User: What surface does this minibinder cover on its target, a MarR family transcriptional regulator from Methanobrevibacter?

Target: MDSLDFDQVLFRINKLYTENTNSNLKEFNVTRSDMSFLLKLNEMGKVTQKDLAESRNLNNATVTRALERLEKKGFVKRIDDENDKRKRIVLLTSEGKQTINEILKKHESFKKDVFDDFDENELQNLMTLLDRILSKLEN

Starting binder: SSREIFLVLARIPLLVFYLLYRPGDKSPSAQRAKRAFREALRAIRSGASESEIRRRARNFYRAAKSSKPGFSDEEGLKFDYGL

Model: It covers a mostly helical surface. Binder helices 1 and 2 lie against the target's C-terminal region, including M127, L134 and E138, while helix 1 also reaches its N-terminal helix. Helix 4 sits near target T21 and H107. All structures and binding outcomes here are computed, not measured. Each candidate is compared with the template, the best design so far.

User: Suppose R11→W/F79→W/Y81→W were present. Would this be a poorer binder?

Model: Yes, a far poorer one is predicted, with no reliable placement on the target. Binder R11 normally forms a salt bridge with target D131, F79 sits against target L25, M35 and I103, and Y81 hydrogen-bonds to target N14. Lost charge or added bulk could be responsible.

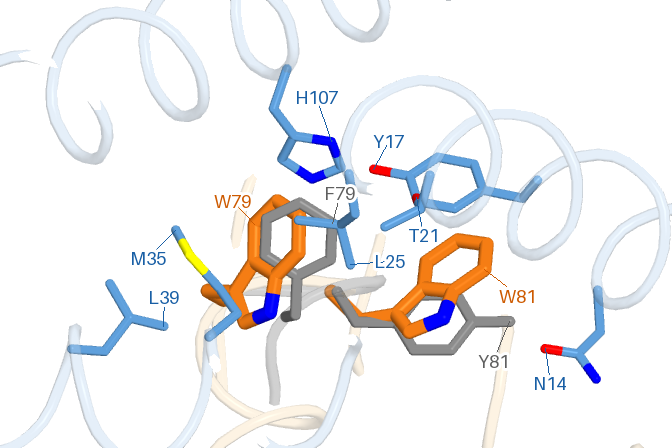
F79→W/Y81→W near target Y17, M35 and H107, with old side chains gray, new ones orange and target residues blue. These views use one predicted model apiece and draw its polar contacts as dashes; the text counts only contacts that most of the models share.

User: Tighter or looser binding after F79→L?

Model: Neither, really, by prediction. Leucine keeps target T21 and M35, trading L25 and I103 for L39. A smaller hydrophobic side chain apparently suffices, but the template stays.

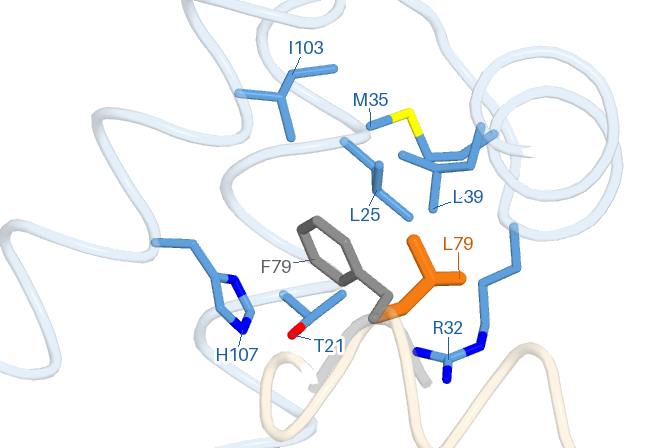
F79→L among target T21, L25, M35 and L39.

User: Does the V16→N variant hold on more tightly?

Model: Seemingly yes, in the model. Valine in helix 1 merely rests against target N14, whereas asparagine hydrogen-bonds to it, probably a better match for that polar amide. This becomes the template.

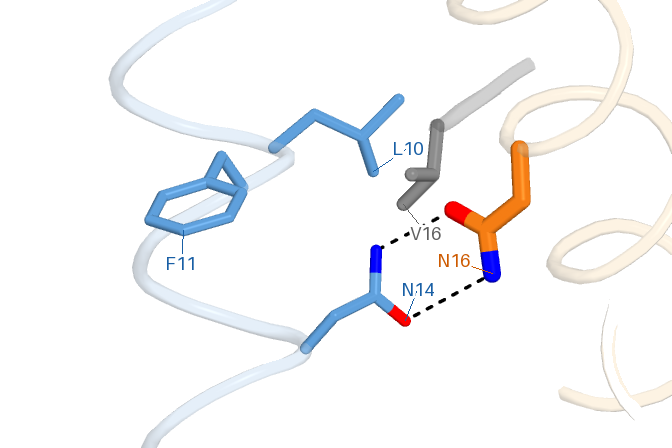
V16→N beside target L10, F11 and N14.

User: If R38→S were adopted, would it be worth keeping?

Model: Not especially; predicted binding barely changes. Serine in helix 2 still hydrogen-bonds to target E138, so arginine's length and charge seem dispensable. The template keeps R38.

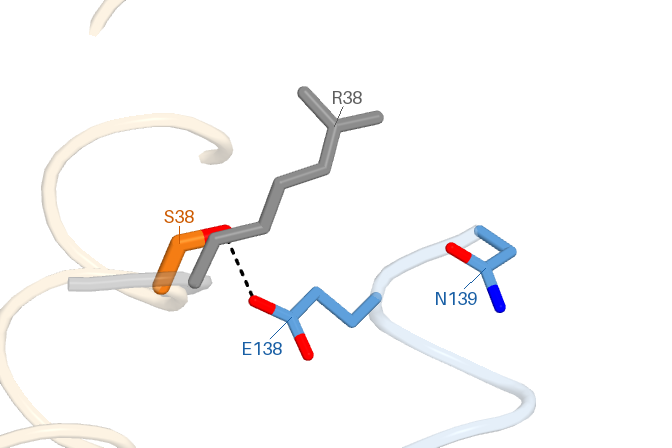
R38→S beside target E138 and N139.

User: Would R11→Y/F37→R/D80→Q be a gain or a loss?

Model: A large predicted loss. Tyrosine hydrogen-bonds to target D131 but cannot form the salt bridge. Arginine gives up F37's packing against target L134, L137 and E138 for a backbone hydrogen bond. Glutamine loses D80's hydrogen bonds and its salt bridge to target R32. Any of these could matter.

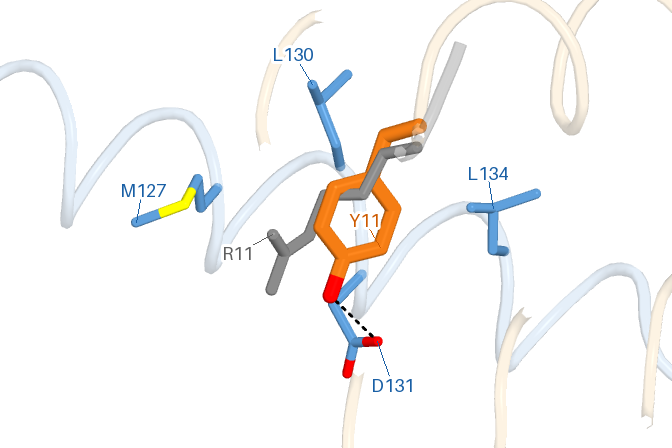
R11→Y near target M127, L130, D131 and L134.

User: Suppose the binder carried E4→T/L9→K/L14→N. Would it bind more poorly?

Model: Yes, far more poorly in the prediction, which finds no dependable arrangement. In the template, E4 hydrogen-bonds to target Q124, L9 meets target Y17, K111 and F115, and L14 touches target L134. Making both leucines polar plausibly spoils helix 1's hydrophobic contacts.

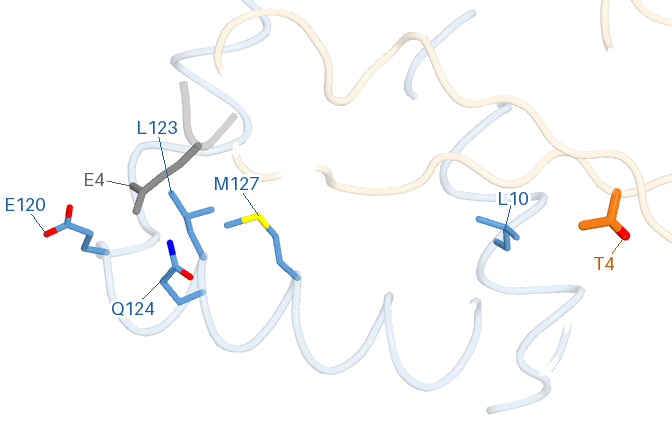
E4→T near target E120, L123 and Q124, with the variant laid onto the template's pose.

User: Tighter or looser with L41→F/S51→A/Y81→F?

Model: Tighter, as modelled, and all three enter the template. F41 in helix 2 keeps leucine's contacts with target L134 and E138 and adds D131 and S135. Position 51 stays off the interface, while F81 loses tyrosine's hold on target N14 and Y17, and binder D80 loses its salt bridge. The broader coverage by F41 may explain the gain, but it is not isolated.

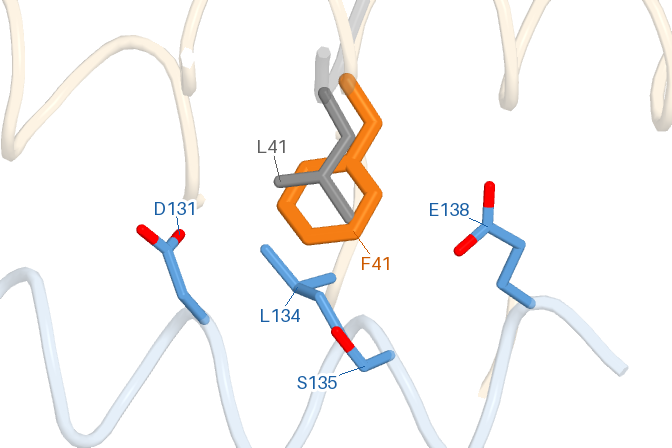
L41→F against target D131, L134, S135 and E138.

User: Does the N16→V/F41→L/D73→E variant grip more tightly?

Model: Seemingly not; its predicted grip loosens greatly. The two reversions remove the hydrogen bond to target N14 and the wider packing at position 41. In helix 4, E73 also loses D73's backbone hydrogen bond to target R32. This fits N16 and F41 being useful without separating their effects.

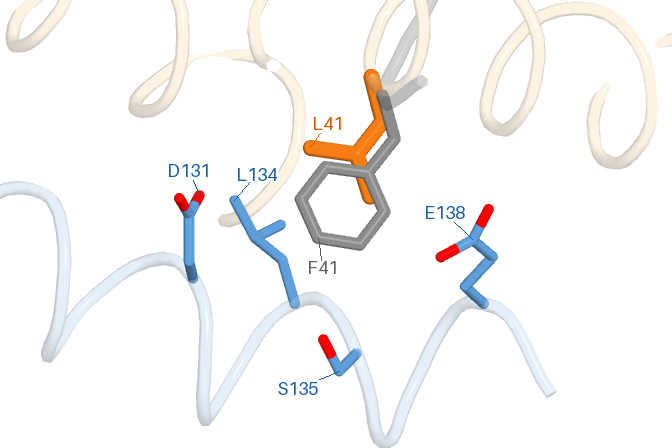
F41→L near target D131, L134, S135 and E138.

User: Would A57→L be worth keeping?

Model: Not especially; computed binding is about the same. Neither side chain at this helix 3 position makes lasting contact with the target, so A57 stays.

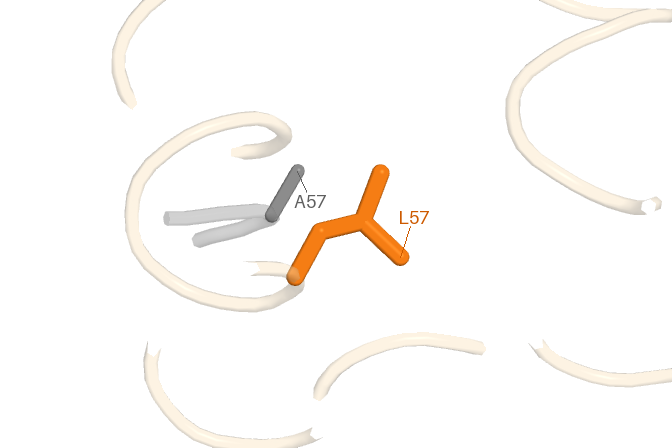
A57→L, with no target residue close enough to draw.

User: Would K78→R be a gain or a loss?

Model: Neither one, by prediction. The substitution preserves the positive charge in helix 4, and neither residue engages the target consistently in these models. K78 remains.

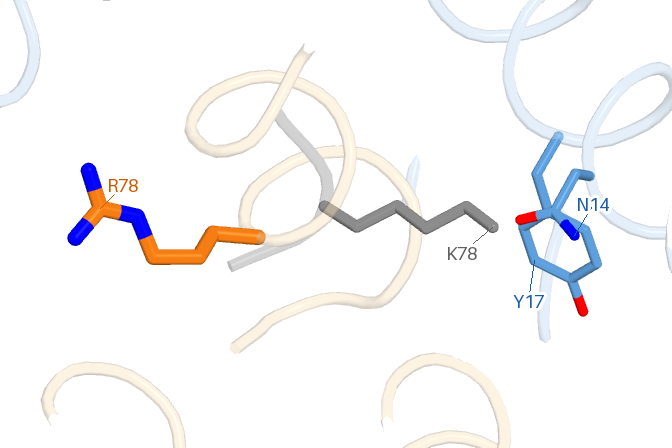
K78→R with target N14 and Y17.

User: Suppose R11→K/D80→Q were present. Would binding be poorer?

Model: Yes, much poorer is expected. Lysine retains the salt bridge to target D131 and contact with L130 and L134, though it now hydrogen-bonds to M127's backbone instead of packing against that residue. Glutamine loses only D80's light brush with target L39. These modest changes do not explain so large a drop.

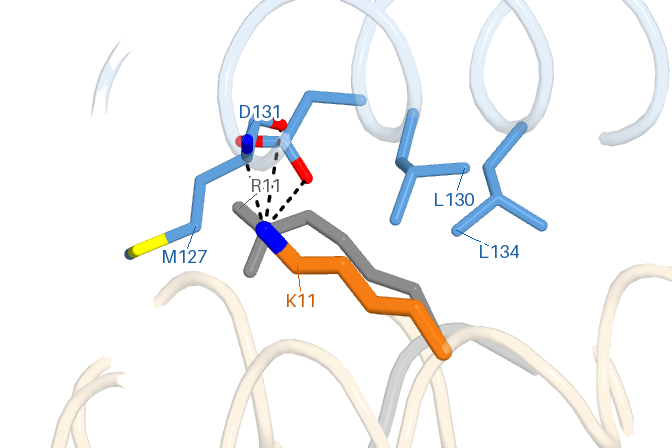
R11→K near target M127, L130, D131 and L134.

User: Tighter or looser after E4→S/L7→I/Y18→Q?

Model: Far looser, by prediction, with no trustworthy bound structure. In the template, E4 reaches target L123 and Q124, L7 grazes target M127, and Y18 lies against target L137. Losing E4's reach or Y18's ring might contribute.

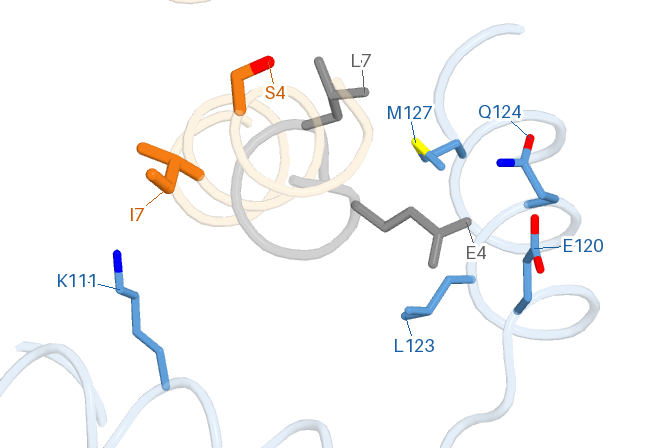
E4→S/L7→I near target L123, Q124 and M127, with the variant laid onto the template's pose.

User: Does the L14→I/E74→Q variant hold on more tightly?

Model: Seemingly not; predicted binding falls sharply and its position becomes uncertain. Binder L14 ordinarily contacts target L134, while E74 skims target T18 and R32. Isoleucine's branching may suit helix 1 less well, and glutamine removes a charge, but the cause is unresolved.

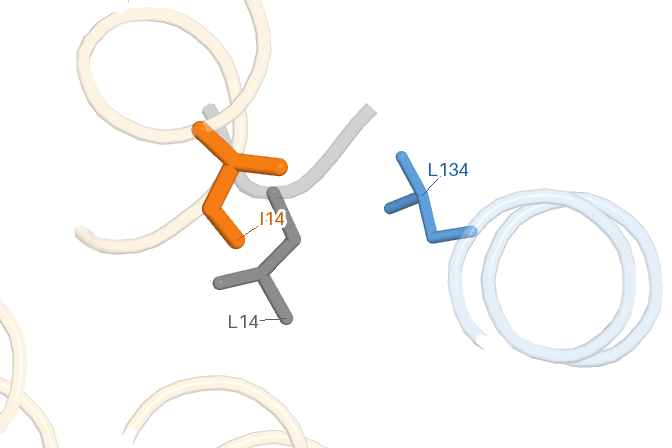
L14→I beside target L134.

User: If E74→I were adopted, would it be worth keeping?

Model: No, predicted binding declines with it. Isoleucine meets target N14 instead of T18 and R32. Although contacts appear elsewhere, this polar neighborhood may prefer an acid, which would also fit the previous result with glutamine.

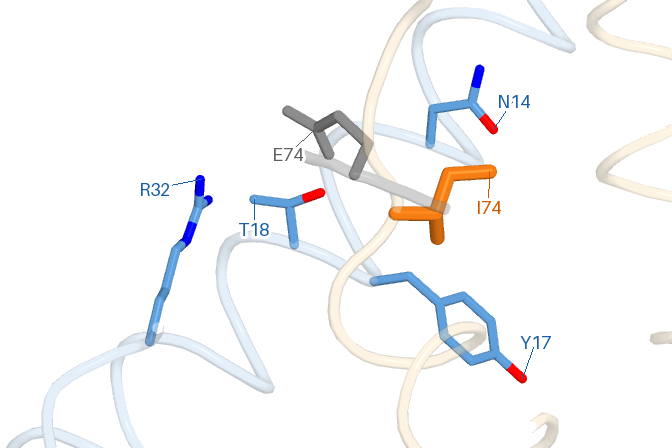
E74→I near target N14, Y17, T18 and R32.

User: Would E4→P/D73→E be a gain or a loss?

Model: A large predicted loss, with no convincing docked arrangement. Proline cannot make E4's side-chain hydrogen bond to target Q124 and may disturb helix 1. Binder D73's link to target R32 is also at stake, so neither substitution can be singled out.

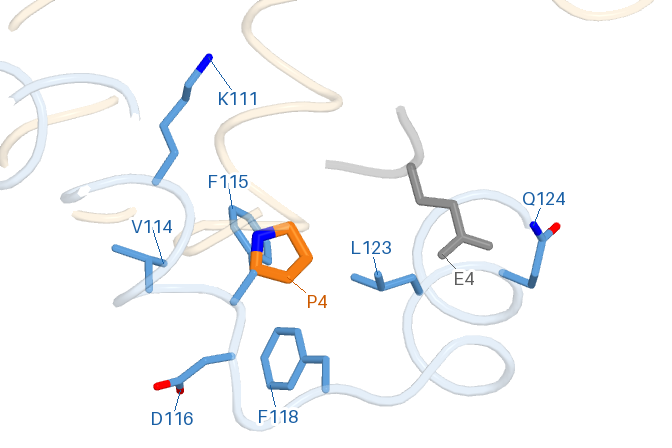
E4→P near target F115, L123 and Q124, with the variant laid onto the template's pose.

User: Suppose P13→L/S66→A were present. Would this be a poorer binder?

Model: No, a better one is predicted, and it becomes the template. L13 only brushes target N14, and position 66 in helix 3 stays away from the target, so direct contacts explain little. Both substitutions favor helix formation, and removing proline from within helix 1 may steady that binding surface.

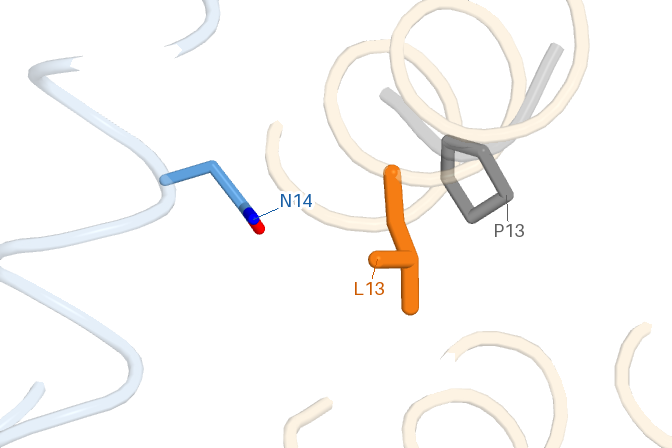
P13→L beside target N14.

User: Which design is best overall, and what does this target want?

Model: The best carries P13→L/V16→N/L41→F/S51→A/S66→A/Y81→F and is predicted to bind far better than the start, with a confidently modelled interface.

Final binder: SSREIFLVLARILLLNFYLLYRPGDKSPSAQRAKRAFREAFRAIRSGASEAEIRRRARNFYRAAKASKPGFSDEEGLKFDFGL

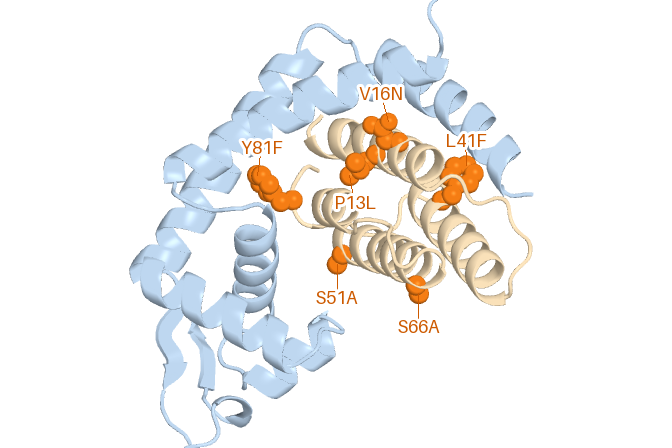
The final complex, with the target pale blue, the binder pale orange and side chains differing from the start as orange spheres.

The predictions favor a hydrophobic face on helix 1, with binder I5, V8 and L9 around target F115, and binder L14, L15 and Y18 along target L134 and L137. They also favor arginine at binder position 11, paired with target D131, and asparagine at 16, beside target N14. Asparagine is the only substitution that improves predicted binding when tried alone, although its hydrogen bond is absent from the final model.

On helix 2, aromatic F37 and F41 cover target L134 and E138. The target patch around L25, M35 and I103 appears to suit a hydrophobic side chain, supplied by binder F79 initially and F81 finally, so the tail's exact placement is less certain. Binder positions 38, 57, 78 and 79 tolerate the substitutions tried.

The predictions argue against isoleucine at binder position 74. More tentatively, since these changes come only in combinations, they discourage proline in helix 1, polar replacements for its leucines, several tryptophans at once, and replacing binder E4, R11, D73 or D80.